Side-chain choices in a minibinder against 7,8-dihydroneopterin aldolase

The target is 7,8-dihydroneopterin aldolase from Rhodospirillales, an enzyme of folate biosynthesis.

Target sequence: MSTRNAPVIKPLHHTELSPAIRHVFVRDLVVSARVGVYDHERANPQRVRINLDLSVREATGPLDDCLDNVLCYEQIIVKVRSIAHDGHVNLVETMAERIAAICLQDRRVASVRVRVEKLDVFADAASVGVEIERTSIFS

The binder is a helical miniprotein of 63 residues.

Starting binder sequence: QTIFERRYATLYRMLAEGYRAVQRIAREAPAKYEAAKEAYLEFRDVVDRLIDEVKERERRARQ

The site on the target is largely helical. One stretch includes K79, S82 and H85 and leads to the loop residue D86. Another presents the charged pair E97 and R98, the nonpolar A101, I102 and L104, and the polar Q105. The loop residues R107, I137 and F138 extend this surface.

In the starting design, helix 1 of the binder makes most of the contacts, from E5 to V22, while helix 2 meets target Q105, I137 and F138. Each variant is made from the baseline, meaning the best design so far, and is compared with it. All complexes described here are models, and the binding outcomes are predicted from them rather than measured.

1. The edit Y12->E is computed to be unfavorable. In the baseline, Y12 on binder helix 1 lies against target K79 and S82. A glutamate might seem a natural partner for that lysine, but the variant cannot be placed on the target with confidence. A reasonable inference is that the broad tyrosine ring supplies packing that a smaller, charged side chain cannot replace.

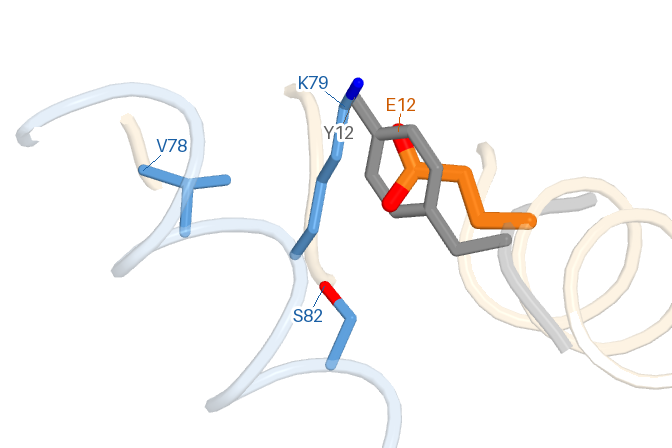
Binder edit Y12->E laid onto the baseline pose, with the old side chain in gray, the new one in orange, and target V78, K79 and S82 in blue. Only one of the repeated predictions is pictured each time, with dashes for its possible hydrogen bonds; the discussion ignores those that don't recur across predictions.

2. One turn along helix 1, A16->I is computed to be unfavorable. The methyl group of binder A16 touches target R98, whereas the isoleucine variant has no reliable binding geometry. Isoleucine is larger and branches close to the backbone, so it may need more room than the interface offers here.

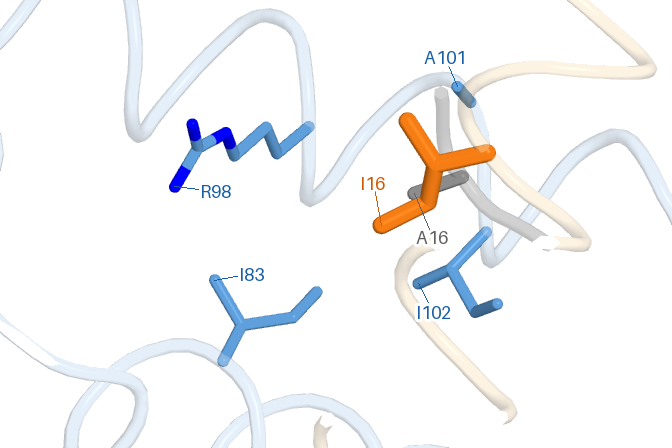
Binder edit A16->I beside target I83, R98, A101 and I102.

3. Made together, A16->E and Y19->L are computed to be strongly unfavorable. In the baseline, binder A16 meets target R98, while binder Y19, also on helix 1, nestles among target A101, L104, I137 and F138 and hydrogen-bonds to the backbone of I137. The position of the variant is uncertain. Leucine lacks both the ring and the hydroxyl of tyrosine, and glutamate adds bulk and charge at position 16, so either edit or both could be responsible.

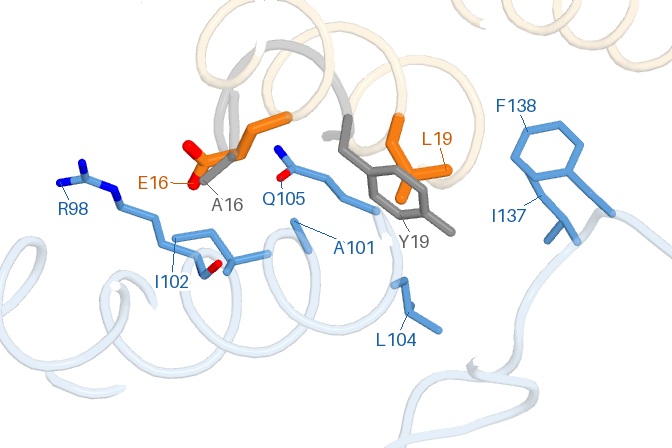
Binder edits A16->E and Y19->L among target R98, A101, I102, L104, Q105, I137 and F138.

4. For A16->L, the computed effect is strongly unfavorable. The contact between binder A16 and target R98 gives way to a complex too uncertain to interpret. Leucine suits a helix well and branches farther out than isoleucine, which suggests that the difficulty they share is size more than helix stability.

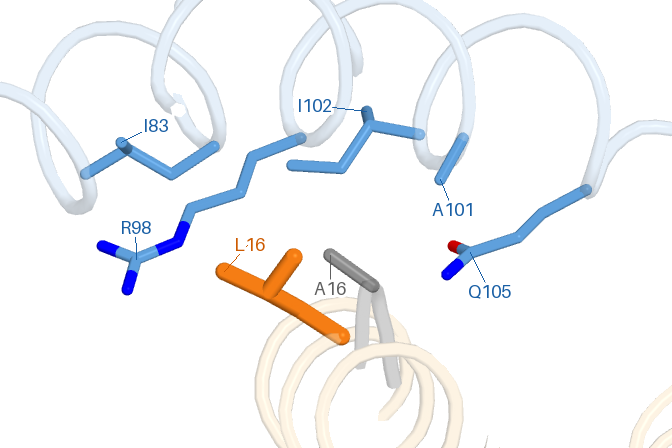
Binder edit A16->L with target I83, R98, A101, I102 and Q105.

5. The variant carrying R20->W is computed to be unfavorable. Binder R20, on helix 1, rests against target E97 and R98, bringing its positive charge near that of R98. Tryptophan removes this pairing of like charges, yet no dependable arrangement of the complex results. Perhaps the wide, rigid ring fits poorly enough to outweigh any electrostatic relief.

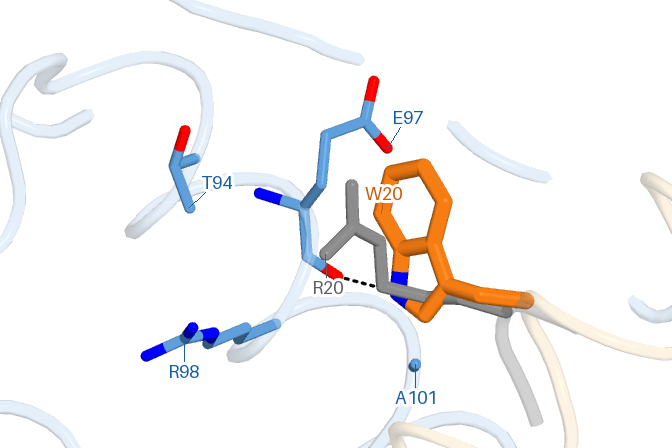
Binder edit R20->W near target T94, E97, R98 and A101.

6. With A16->W, the change is computed to be strongly unfavorable. The largest side chain replaces the methyl group that touches target R98, and the binder no longer has a well-defined place on the target. Taken with isoleucine and leucine, this suggests that helix 1 passes too close to the target here to admit a large group.

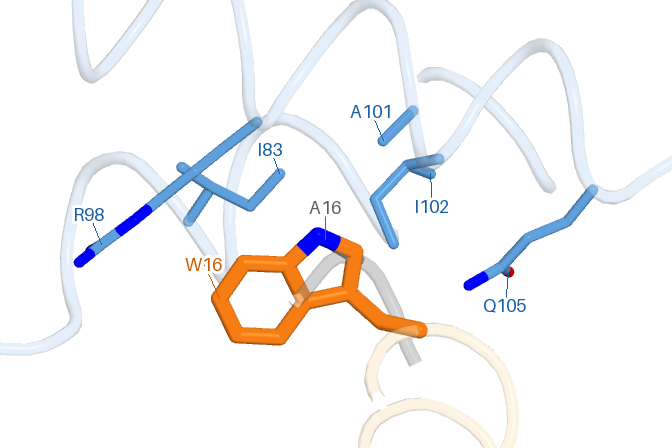
Binder edit A16->W alongside target I83, R98, A101, I102 and Q105.

7. The pair A9->N and R20->M is computed to be strongly favorable. On helix 1, binder N9 keeps the contacts that alanine makes with target S82 and D86 and adds a hydrogen bond to S82. Binder M20 still lies along target E97 and R98, now reaches A101, and brings no positive charge near R98. Elsewhere, binder Y33 gains packing against target I137, while binder E5 loses its packing and salt bridge with target R81 and its hydrogen bond to S82. Both edits make chemical sense, with an amide beside a serine and a flexible nonpolar chain beside an alanine, but their contributions cannot be separated. Both are carried forward in the new baseline.

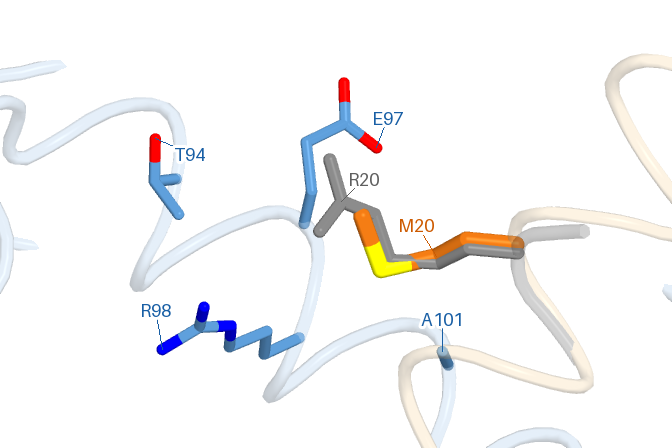
Binder edit R20->M with target T94, E97, R98 and A101.

8. Shortening that methionine by M20->A is computed to be strongly unfavorable. Binder M20 spans target E97, R98 and A101, but the alanine variant gives no trustworthy placement, even with N9 present. Since alanine is also neutral, the absence of charge seems insufficient. The position probably needs enough length to reach the target surface.

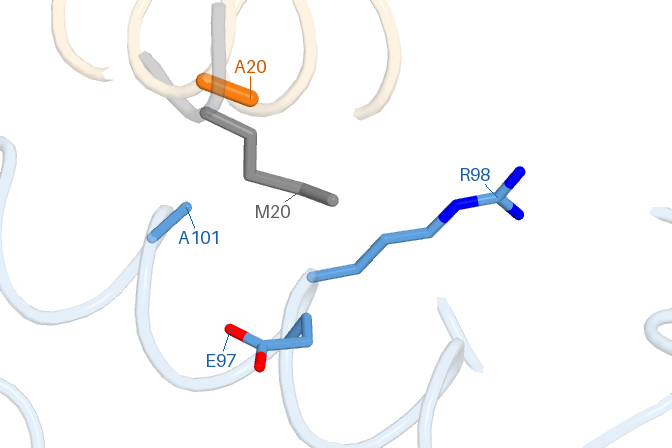
Binder edit M20->A opposite target E97, R98 and A101.

9. The computed outcome of Y12->D is strongly unfavorable. In the current baseline, binder Y12 contacts target I102 as well as K79 and S82, whereas the binding mode with aspartate is unresolved. As with glutamate, the likely cost is the exchange of an aromatic surface for a carboxylate that prefers water, here beside a nonpolar isoleucine.

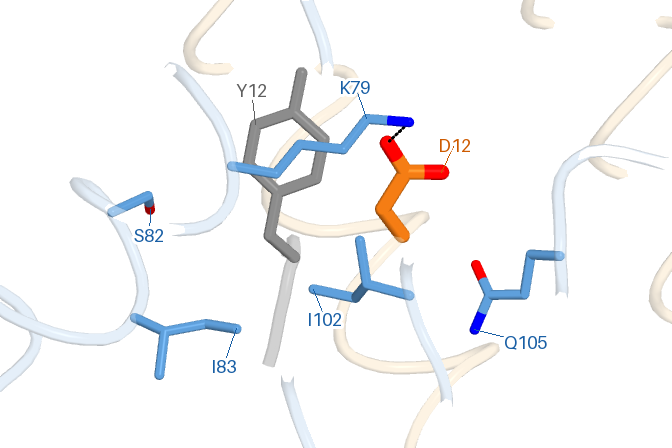
Binder edit Y12->D among target K79, S82, I83, I102 and Q105.

10. The edit A16->D is computed to be strongly unfavorable. Because binder A16 touches target R98, a salt bridge looks possible on paper, but the variant cannot be positioned reliably. Aspartate is both larger than alanine and costly to remove from water. A tight, partly buried position would account for this result and for those of the bulky nonpolar residues.

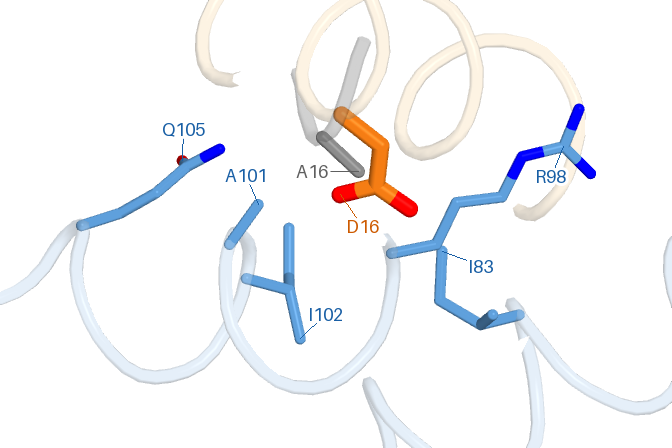
Binder edit A16->D laid onto the baseline pose, with target I83, R98, A101, I102 and Q105.

11. Near the start of helix 1, Y8->K is computed to be favorable. Binder position 8 only grazes target S82, whether it holds tyrosine or lysine. Farther away, binder R44 gains contact with target F138, and binder Y33 loses its packing against target I137. Lysine generally suits an exposed helical position, but the contacts do not explain the gain. K8 joins N9 and M20 in the baseline.

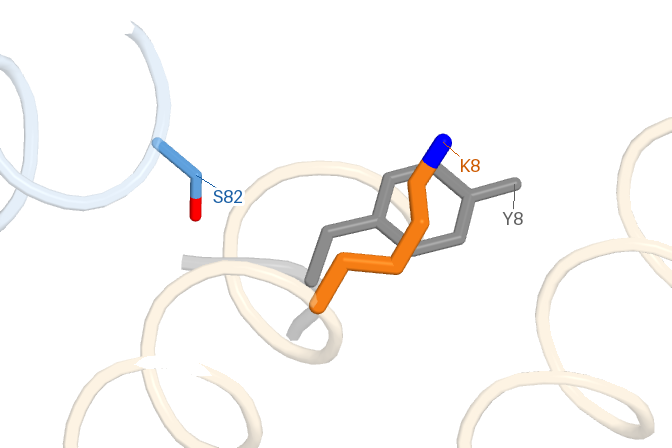
Binder edit Y8->K and target S82.

12. On helix 2, Y40->S is computed to be strongly unfavorable. In this baseline, binder Y40 leans against target Q105 and hydrogen-bonds to it, whereas S40 makes no consistent contact with the target. Binder Y19 picks up contact with Q105, and binder R44 loses target F138. Serine retains a hydroxyl, so the ring probably matters both as a packing surface and as a spacer that carries the hydroxyl to its partner.

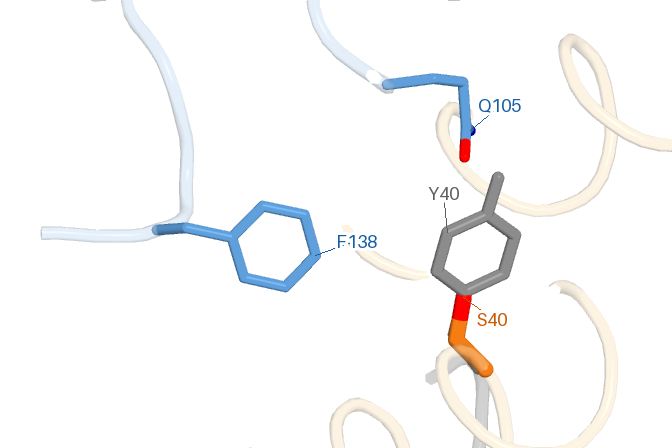
Binder edit Y40->S near target Q105 and F138.

13. The effect of E17->F is computed to be unfavorable. Binder E17, on helix 1, forms a salt bridge with target R98, and phenylalanine can only lie against that arginine. Contacts appear from binder L15 and Y19 to target Q105, and from binder A16 to target I102. However, binder N9 loses its hydrogen bond to target S82 and its contact with D86, and binder Y12 loses target I102. The added packing apparently fails to repay the lost interactions.

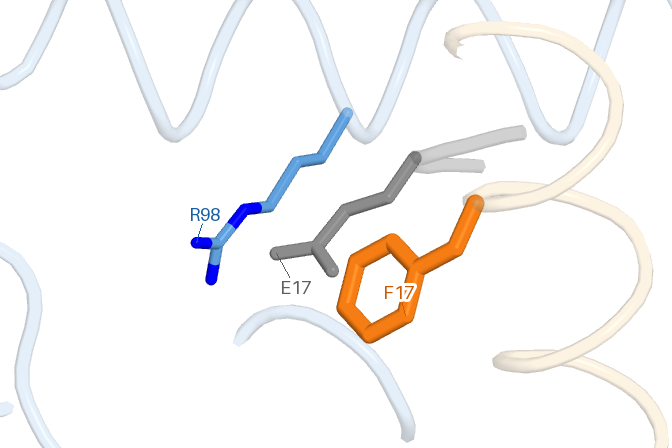
Binder edit E17->F beside target R98.

14. For L15->Y, the result is computed to be strongly unfavorable. Binder L15, on helix 1, sits against target I102, and tyrosine keeps that neighbor while also touching Q105. No contact is lost, so the contacts alone do not account for the penalty. A rigid ring with a polar tip may simply match this surface less well than leucine does.

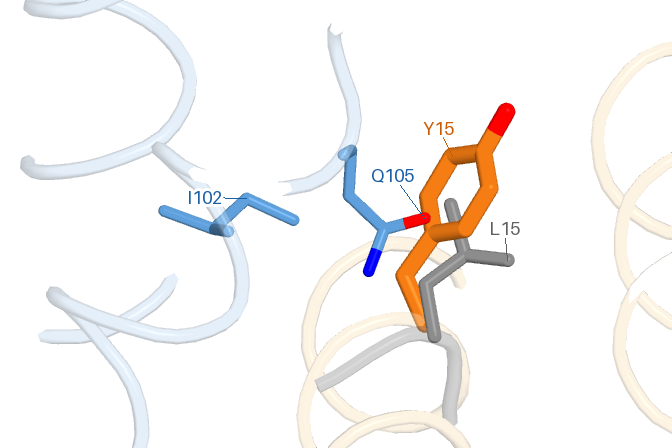
Binder edit L15->Y with target I102 and Q105.

15. The variant with M20->W is computed to be strongly unfavorable. Where binder M20 covers target E97, R98 and A101, tryptophan retains only E97. New contacts from binder Q23 to target I137 and from binder Y40 to target F138 do not offset the change. Read with the arginine, alanine and earlier tryptophan results, this suggests a preference for a long, slender, uncharged side chain.

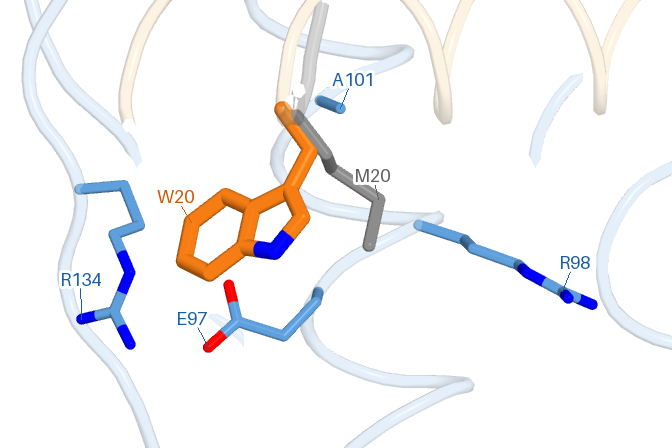
Binder edit M20->W among target E97, R98, A101 and R134.

16. On helix 2, R44->S is computed to be favorable. Binder R44 hydrogen-bonds to the backbone of target Q105 and touches F138, whereas serine just brushes Q105. Binder Y40 also loses its hydrogen bond to Q105. In exchange, binder L15 and Y19 come against Q105, and binder L41 meets target R107. Removing the long arginine may let the neighboring side chains settle more closely onto the target. S44 is carried forward in the baseline.

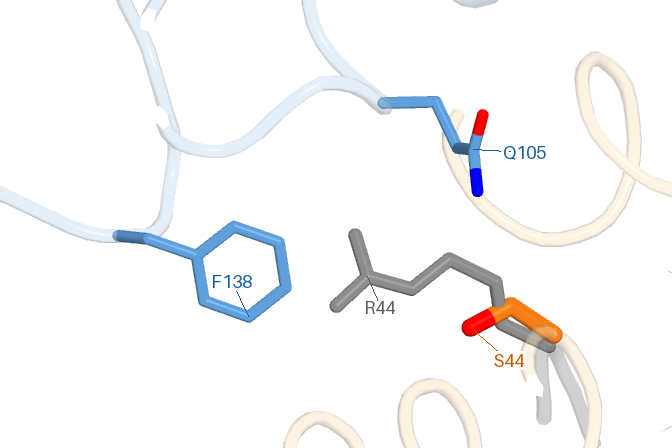
Binder edit R44->S near target Q105 and F138.

17. The edit L15->F is computed to be strongly unfavorable. Leucine and phenylalanine at this binder position both touch target I102 and Q105. The differences appear on helix 2, where binder L41 loses target R107 and binder D48 loses a hydrogen bond that it makes to target Q105 in the baseline. Phenylalanine has no hydroxyl, so the bulk or shape of the ring is the likelier problem shared with tyrosine.

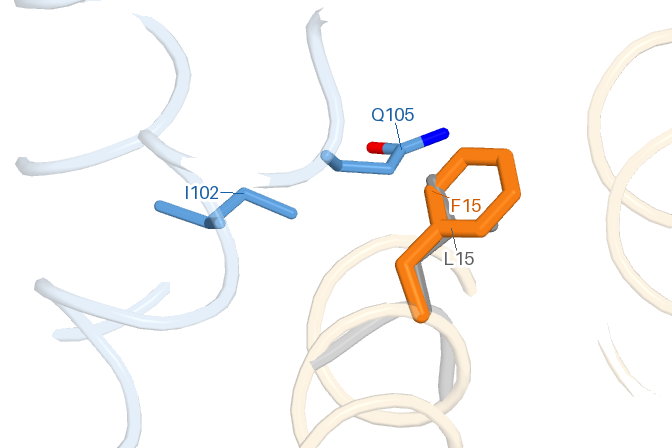
Binder edit L15->F beside target I102 and Q105.

18. In combination, N9->S and K37->I are computed to be unfavorable. Binder S9 stays against target S82 and D86, with its hydrogen bond now going to the backbone of S82. On helix 2, binder K37 lies along target I137 and F138, while isoleucine hardly reaches I137. The shorter reach at position 37 is a plausible cost, but the altered hydrogen bond could also matter, and neither edit is tested alone.

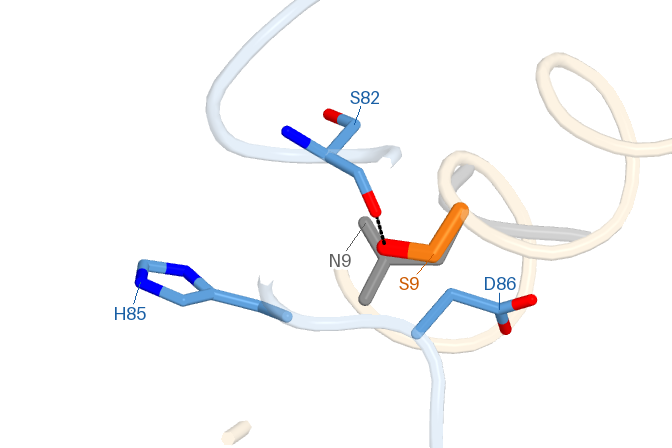
Binder edit N9->S with target S82, H85 and D86.

The best design overall is variant 16, which carries Y8->K, A9->N, R20->M and R44->S. Relative to the start, these edits together are computed to be strongly favorable, and the interface is modeled with confidence.

Final binder sequence: QTIFERRKNTLYRMLAEGYMAVQRIAREAPAKYEAAKEAYLEFSDVVDRLIDEVKERERRARQ

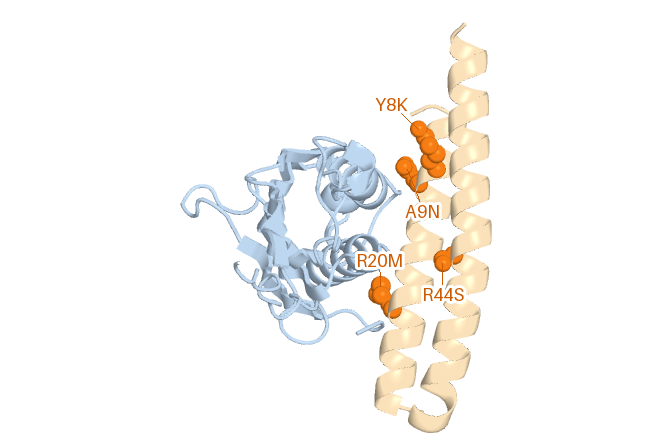
The whole final complex, with the target in pale blue, the binder in pale orange, and the side chains that differ from the start as orange spheres.

Against this target, the predictions favor a helix 1 face with closely matched side-chain sizes. They prefer binder tyrosine 12 against target K79, S82 and I102, leucine 15 against I102 and Q105, a small alanine 16 against R98, and a flexible, neutral methionine 20 across E97, R98 and A101. Binder Y19 links the target helix to the loop at I137 and F138 in the models, although its contribution is never isolated.

Around this core, the predictions favor an acidic binder residue at 17, paired with target R98. The best design also has N9 hydrogen-bonded to target S82, a choice tested only alongside other edits, and an unedited R13 forming a salt bridge with target D86. On helix 2, the favored arrangement has tyrosine at 40 reaching target Q105 and a small serine at 44, with the long K37 lying along target I137 and F138. At the peripheral binder position 8, lysine is preferred to tyrosine.

The predictions disfavor acidic residues at binder position 12, aromatic rings at 15, added bulk or negative charge at 16, phenylalanine at 17, alanine or tryptophan at 20, and serine at 40. Across these variants, a good fit in size and shape appears to count for more than added hydrophobic bulk or the mere presence of an opposite charge nearby.